# Changing a nanobody against the acetolactate synthase small subunit

The target was the bacterial acetolactate synthase small subunit.

Target sequence: MSSNKNQRTITSLVQDRPGVLSRISGLFRRRGFNIASLAVGSSEEPGLSRMTFVVEGSATSLKSVAEQLDKLIEVVEAKDITDKNIVWRELALIKVSSNEKTRSEILDLAKIFRVNIIDIGVSSLTMEITGGKEKIDSLIELLRKFDIKEVIRTGRVATLRGTLIEGRPDGEYKSHSGANIQNDSEEIYESGSV

Starting nanobody, numbered sequentially rather than by an antibody scheme: QVQLQESGGGLVQAGGSLRLSCAASGQTFSLNTMGWFRQAPGKEREFVALIVLDDGKRYYADSVQGRFTISRDNAETTVYLQMNSLKPEDTAVYYCAALSSLDDSDSGDFNYWGQGTQVTVSS

In silico complex, binder last:
């Protein structure tokens, strides 16, 4: 059991306006929530954006976060997906010092963690890594001895696993995720498809 | 599809040693790298060591370098963590984890985790 804080992963669909984030952050401040991470981008609907929040707080204060968000006029929908069958990733860009002595080991780590080298400077390498927290954190830990110049992280981006969209019973299954797979095991559509 | 089971944890005095084992079962051909993480009470899970199954290269967190050794059984998918010169700071639940290969999973992440085994180092 965690002795510090509980975390919840909240997804929301919101109107694509600057004032929306201000209203959401104001709500979180008034309720005493801490935002551990926030990822925002355009959604599949014109004029709407999707947000993935990871919020921290007491278990009691977090129970109604999605409901409180959902009451804001600019929030079309908000769902707490923490305990659902989800897939999620984070992207990080890591710039690390490199030289003739260290380059080989850095490249070995890049190979192990399936990192893309996206920029090569005179005395540095910039790596792109996508994955879960332990993968990214492990790479950062192993790179620390080479003098990390910069780490830029997006925070969690998450969605429900499978073809279900909340409230829509679509039946098509694609790939499994690295998260929980409780919902994925039933009636995969692979049989007799046209 | 792959299950990991740790064993070998226990109580030991500072300066002592323990050897942890992690047995993998199921469709283990997909595994590329196996390793150990640990989580002390109230702290985040942290990296300890990993071994690349193809070429045997080993990597360690700075805090355990020189004291811990990760190894594997060539005949089976079993990985060991030999922990020497144990300190009270090494007290944690130790988790085995595996990073799947390209031909098994598109995630490329630590997809498989054991249940954990407790290591307690008394002063």
């Amino acid at each position: 059991m965690s002795s510090n804080k509980n975390q919840r992963t909240i997804t929301s669909l919101v109107q694509d306006r600057p004032g929306v984030l201000s209203r959401i952050s104001g709500l979180f401040r008034r309720r005493g929530f801490n935002i551990a991470s926030l990822a925002v981008g355009s959604s599949e609907e014109p004029g709407l954006s999707r947000m993935t929040f990871v919020v921290e707080g007491s278990a009691t204060s977090l129970k109604s976060v999605a409901e409180q968000l959902d009451k804001l006029i600019e929030v079309v929908e908000a769902k707490d997906i923490t305990d659902k069958n989800i897939v999620w990733r984070e992207l990080a860009l890591i710039k690390v010092s490199s030289n003739e002595k260290t380059r080989s080991e850095i490249l070995d780590l890049a190979k192990i963690f399936r990192v893309n080298i996206i920029d090569i400077g005179v005395s540095s390498l910039t790596m792109e890594i996508t994955g879960g927290k332990e993968k990214i954190d492990s790479l950062i830990e192993l790179l620390r001895k080479f003098d990390i110049k910069e780490v830029i992280r997006t925070g969690r981006v998450a969605t429900l696993r499978g073809t279900l969209i909340e409230g829509r019973p679509d039946g098509e299954y694609k790939s499994h995720s690295g998260a929980n797979i409780q919902n994925d095991s039933e009636e995969i559509y692979e049989s007799g498809s046209v | 599809q792959v299950q990991l089971q740790e064993s070998g944890g226990g109580l030991v005095q500072a300066g002592g040693s323990l050897r942890l084992s992690c047995a993998a079962s199921g469709q283990t051909f997909s595994l590329n790298t196996m390793g150990w993480f640990r989580q002390a009470p109230g702290k985040e899970r942290e990296f300890v060591a990993l071994i690349v199954l193809d070429d045997g290269k080993r990597y360690y967190a700075d805090s355990v370098q020189g004291r811990f050794t990760i190894s594997r059984d060539n005949a089976e998918t079993t990985v060991y963590l030999q922990m020497n010169s144990l300190k009270p700071e090494d007290t944690a639940v130790y988790y085995c984890a595996a990073l799947s290969s390209l031909d098994d999973s598109d995630s490329g992440d630590f997809n498989y985790w054991g249940q954990g085994t407790q290591v307690t180092v008394s002063s």

All structures and binding outcomes here were computed, with no measured affinities behind them.

## Round 1: G108S

The G108S variant was predicted to bind more weakly than the starting design, which remained the reference, the best design so far on which each change was made. In the nanobody's CDR3 loop, Gly108 had made a backbone hydrogen bond to target Lys135. With serine, the complex could not be modelled reliably. The loop may have needed glycine's small size or backbone freedom.

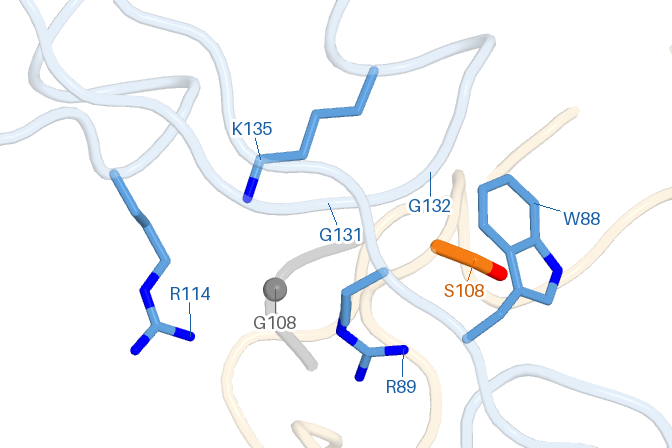
G108S laid onto the earlier pose, with the old residue gray, the new one orange and target residues, including Gly132 and Lys135, blue. Only one of the repeated predictions is pictured each time, with dashes for its possible hydrogen bonds; the text counts only contacts that most of the models share.

## Round 2: S107R

Introducing S107R brought no real shift in predicted binding, so it was not kept. CDR3 Ser107 had only grazed target Lys135, and arginine merely brushed that residue and target Arg114, suggesting that neither side chain contributed much.

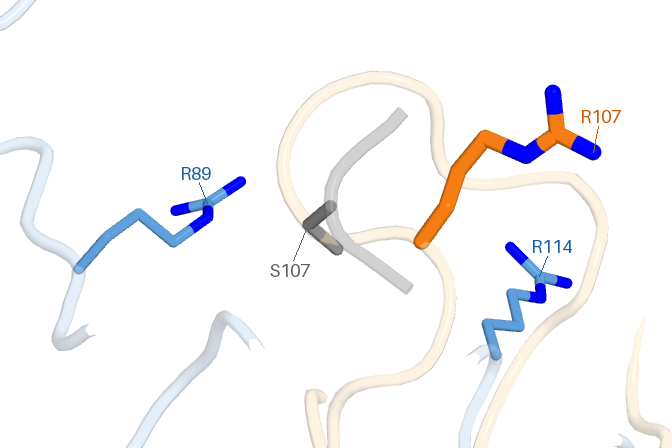
S107R with target Arg89 and Arg114.

## Round 3: Y59M+D109F

The Y59M+D109F variant showed reduced predicted binding and was dropped. In CDR2, Tyr59 had rested against target Leu109, Ile112 and Leu142. In CDR3, Asp109 had lain against target Gly131 and Lys135 and hydrogen-bonded to the Gly132 backbone, a bond that a phenylalanine side chain cannot make. No dependable pose emerged, and neither change could be blamed alone.

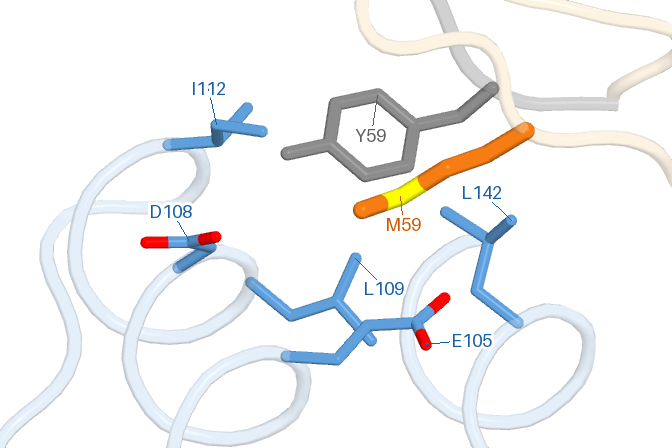
Y59M with target Leu109, Ile112 and Leu142.

## Round 4: L102D

The predicted effect of L102D on affinity was beneficial, and this variant became the reference. CDR3 Leu102 had leaned on target Arg114, whereas aspartate made no lasting target contact. A negative charge may have suited the neighbourhood of that arginine, but the contacts did not explain the gain.

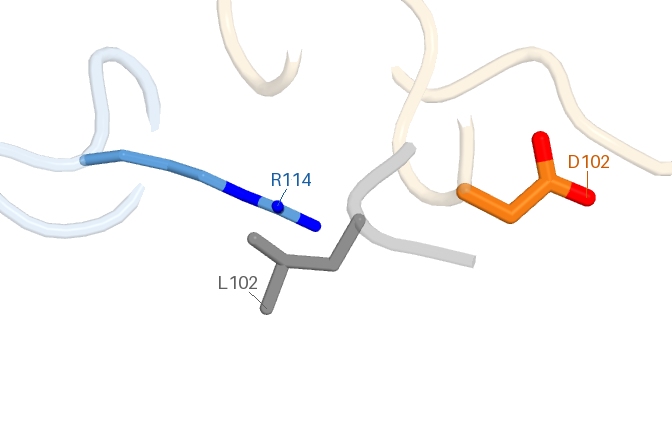
L102D with target Arg114.

## Round 5: S105G

The S105G variant was much the same as the reference in predicted binding, and serine stayed. This CDR3 position traded a faint contact with target Arg89 for another with target Gly178, so little seemed to depend on it.

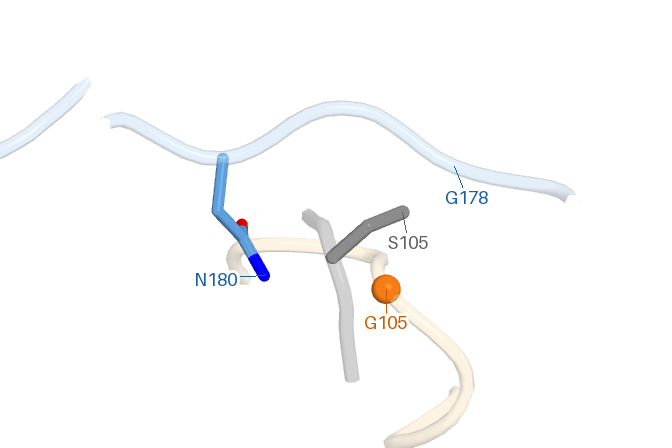
S105G with target Gly178 and Asn180.

## Round 6: D109Q

Introducing D109Q gave a decline in predicted binding, so aspartate stayed. Glutamine kept the hydrogen bond to the target's Gly132 backbone but lost the packing against Gly131 and Lys135. Nanobody Gly108 also lost its bond to Lys135. The short, negative aspartate probably fitted better beside this lysine than a longer, neutral amide.

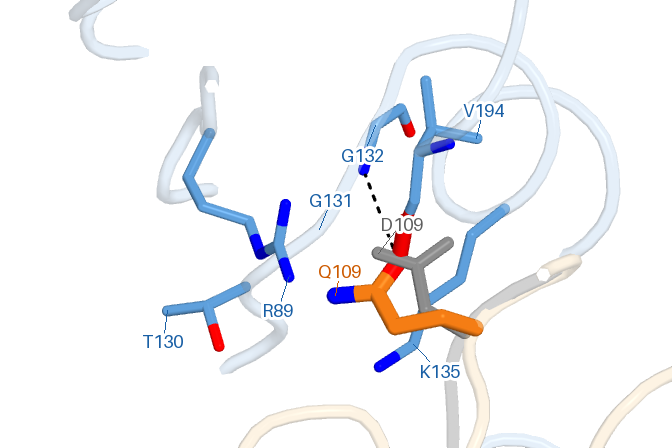
D109Q with target Gly131, Gly132 and Lys135.

## Round 7: D106T

The D106T variant showed reduced binding in the model and was set aside. CDR3 Asp106 had formed a salt bridge with target Arg89, which the uncharged threonine hardly reached. The backbone bond to target Lys135 also passed from nanobody Gly108 to Ser107. Losing the charge pair was a plausible cause of the decline.

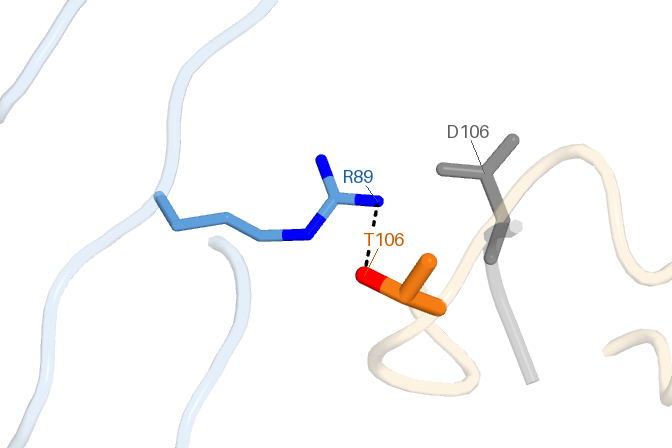
D106T with target Arg89.

## Round 8: F110W

The computed effect of F110W on affinity was favorable, and it joined L102D in the reference. CDR3 Phe110 had sat against target Glu134 and Lys135. Tryptophan kept both contacts, reached target Phe113 and hydrogen-bonded to target Ser138. Its larger ring and its NH donor, which phenylalanine lacks, probably both helped.

Elsewhere, nanobody Phe37 and Leu50 gained packing against target Ser138 and Ile112, respectively, and nanobody Asp103 gained a salt bridge to target Arg114. The improvement came despite the nanobody losing the Asp106 salt bridge and the earlier hydrogen bonds of Gly108 and Asp109.

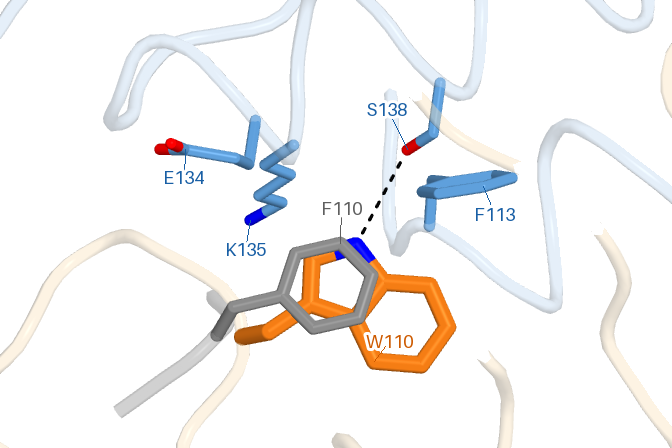
F110W with target Phe113, Glu134, Lys135 and Ser138.

## Round 9: S101T+G108R

The S101T+G108R variant was a weaker predicted binder than the reference and was discarded. In CDR3, Ser101 had made a backbone hydrogen bond to target Arg114, which threonine only skimmed. Gly108 had by now been bonded backbone to backbone with target Gly132, and arginine instead put a positive charge near target Arg89 and Arg161. Repulsion was a reasonable suspect, although the two changes were not tested separately.

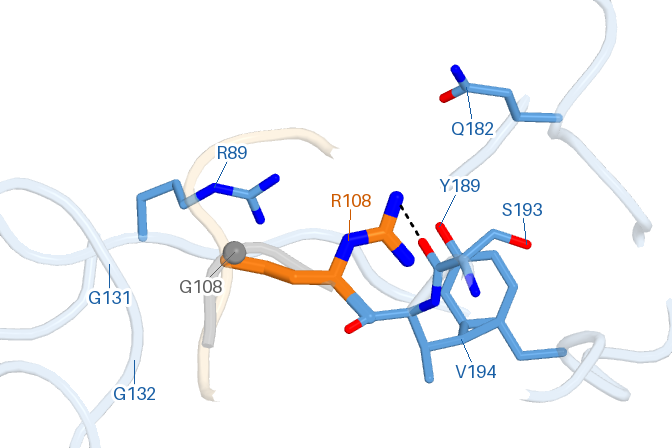
G108R with target Arg89, Gly131 and Gly132, the old binder laid onto the new pose.

## Round 10: D103T+S107L

Introducing D103T+S107L produced no clear shift in computed binding, and neither CDR3 change was kept. Thr103 gave up the salt bridge to target Arg114, while Leu107 exchanged a backbone bond to target Arg89 for a light touch on Lys135. Nanobody Leu50 and Ser101 also lost contacts, but Asp109 regained its bond to target Gly132. That recovery may have compensated, or the lost contacts may have been worth little.

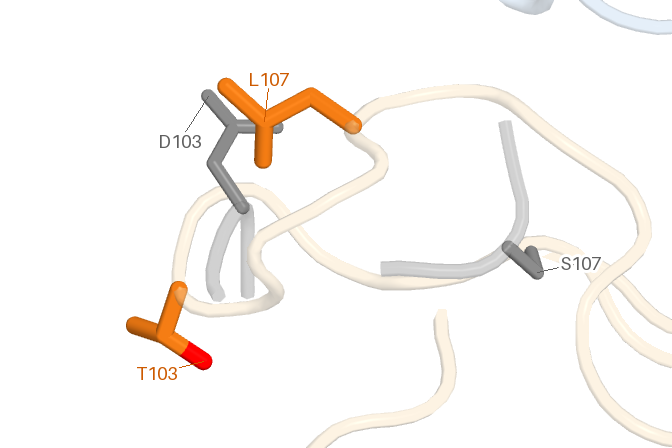
D103T+S107L, the old binder laid onto the new pose, with no target residue near enough to draw.

## Round 11: N32Y+L99M

The N32Y+L99M variant showed improved predicted binding, and both changes entered the reference. In CDR1, Asn32 had scarcely met target Arg114, whereas tyrosine lay against it and hydrogen-bonded to the target's Ile112 backbone. In CDR3, Leu99 had just reached Ile112, whereas the longer, flexible methionine settled against target Ile112 and Phe113.

The pose shifted. Nanobody Asp106 recovered its salt bridge to target Arg89, and Ser107 gained packing against target Arg114 and a backbone bond to Lys135. Nanobody Leu50 lost its contact with Ile112, and Ser101 and Asp103 their bonds to Arg114. Fuller coverage of this patch probably helped, though neither change could take sole credit.

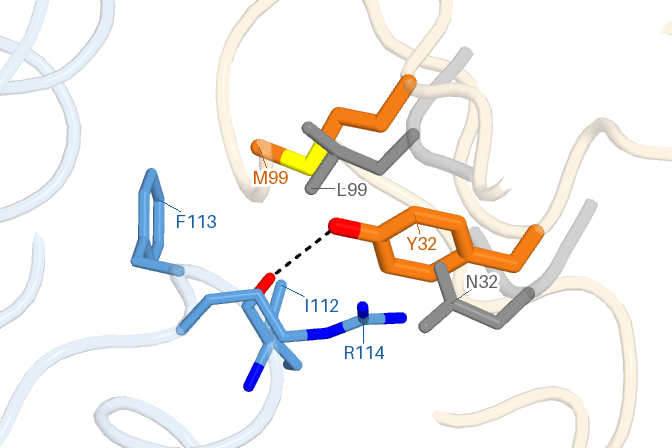
N32Y+L99M with target Ile112, Phe113 and Arg114.

## Round 12: D109W

The predicted effect of D109W on affinity was strongly detrimental, and the reference stood. Tryptophan pressed against target Arg89, Gly131 and Lys135 but lacked aspartate's hydrogen bond to Gly132. The pose moved, separating nanobody Met99 from target Ile112 and breaking the bond from nanobody Ser107 to Lys135. The ring was probably too bulky for this polar site.

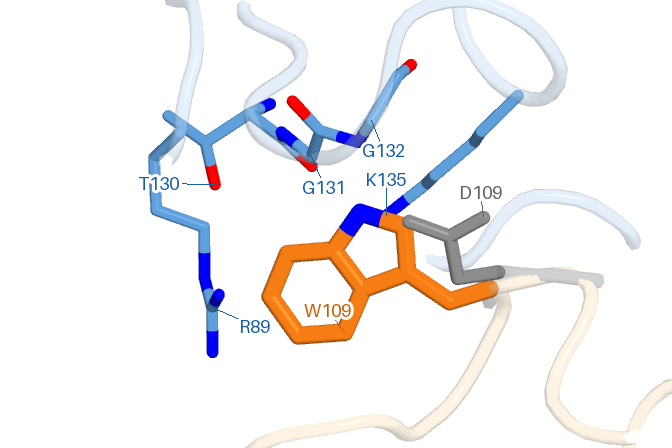
D109W with target Arg89, Gly131, Gly132 and Lys135.

## Round 13: D106P

The D106P variant was predicted to be a far weaker binder than the reference and was rejected. Proline could not replace aspartate's salt bridge to target Arg89, and no trustworthy pose was found. Like threonine it removed the charge, and its rigid ring may also have distorted CDR3.

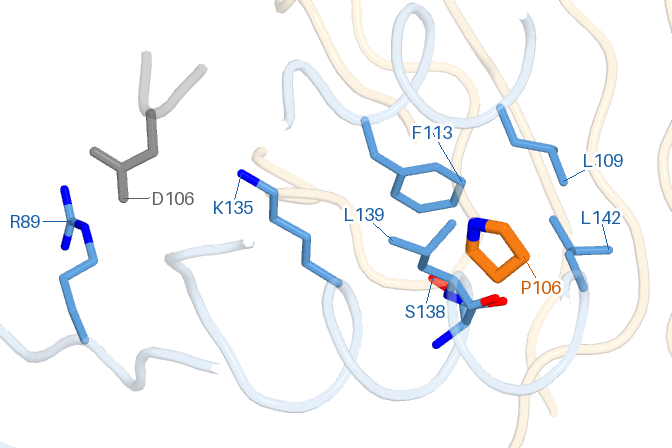
D106P laid onto the earlier pose, with target residues including Arg89 and Lys135.

## Round 14: Y59G

Introducing Y59G left predicted binding about where it was, so tyrosine stayed. Glycine gave up the ring's packing against target Leu109, Ile112 and Leu142, keeping only a trace of contact with the last. Nanobody Leu50 gained packing against Leu142, perhaps compensating. This tolerance pointed toward D109F as the problem in round 3, although the reference had changed since then.

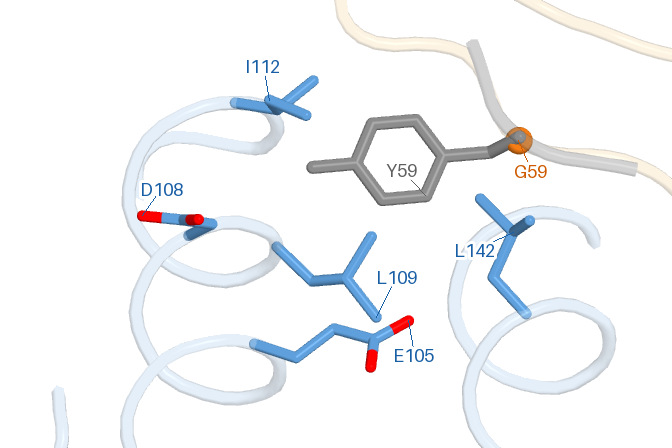
Y59G with target Leu109, Ile112 and Leu142.

## Round 15: W110N

The W110N variant showed greatly reduced predicted binding and was not adopted. Trp110 had covered target Glu134 and Lys135 and bonded to Ser138, but with asparagine the nanobody could not be placed reliably. Asparagine can also donate hydrogen bonds, so the broad aromatic surface was probably what was missing.

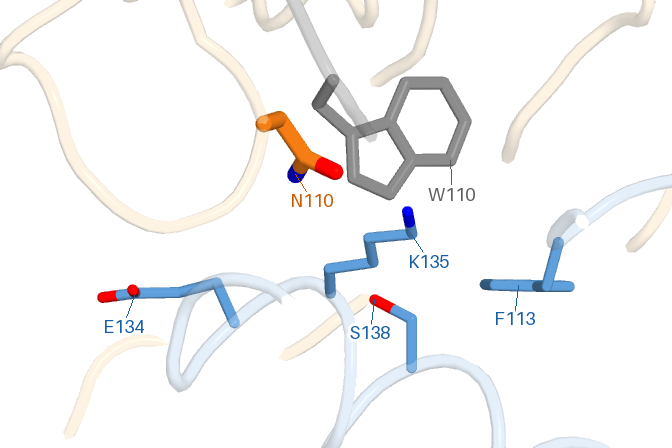
W110N with target Phe113, Glu134, Lys135 and Ser138.

## Round 16: S107D

For S107D, essentially no effect on affinity was predicted, and serine stayed. Aspartate kept the packing against target Arg114 and the backbone bond to Lys135, and added a salt bridge to Arg114. Meanwhile, nanobody Tyr32 lost its hydrogen bond to target Ile112, possibly cancelling any gain.

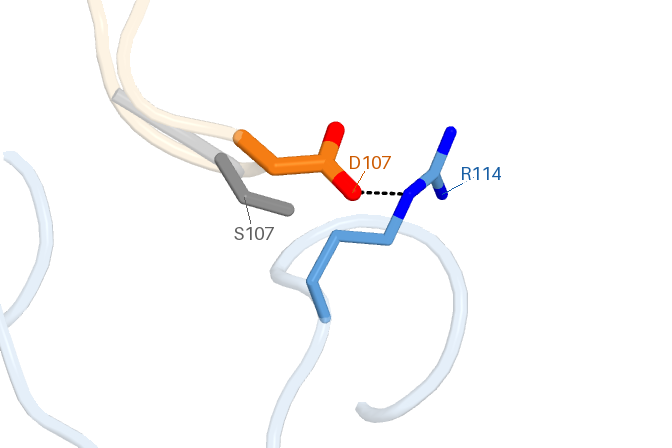
S107D with target Arg114.

## N32Y+L99M+L102D+F110W

The best design was the reference from round 11, which was predicted to bind far better than the start and had a confidently modelled interface.

Final sequence: QVQLQESGGGLVQAGGSLRLSCAASGQTFSLYTMGWFRQAPGKEREFVALIVLDDGKRYYADSVQGRFTISRDNAETTVYLQMNSLKPEDTAVYYCAAMSSDDDSDSGDWNYWGQGTQVTVSS

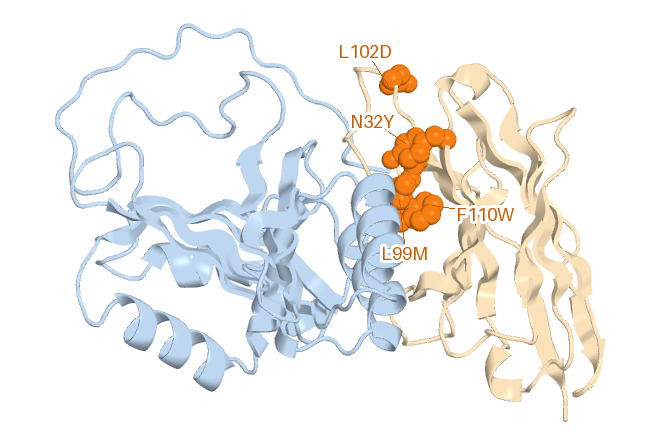
The whole final complex, with the target pale blue, the nanobody pale orange and side chains that differ from the start as orange spheres.

## What this target wants from a binder

The predictions favored a large aromatic residue at nanobody position 110, with tryptophan the best tried, against target Glu134, Lys135 and Ser138. They favored tyrosine at 32 together with methionine at 99, covering target Ile112, Phe113 and Arg114. Aspartate was preferred at 106, paired with target Arg89; at 109, beside target Gly132 and Lys135; and at 102, for reasons the contacts left open.

The nanobody's framework also lined the interface: Phe37, Phe47 and Trp113 lay along the target helix bearing Glu134 and Ser138, while Glu44 and Arg45 formed salt bridges to it. In CDR2, Val52 met target Ile112 and Lys57 paired with target Asp108. These nanobody positions were never varied, so their preferences remained unknown.

The predictions argued against losing the ring at nanobody position 110, replacing the aspartates at 106 and 109, or adding a side chain at Gly108. Positions 59, 103, 105 and 107 tolerated changes without benefit, so a contact gained or lost did not by itself mean a change in predicted binding.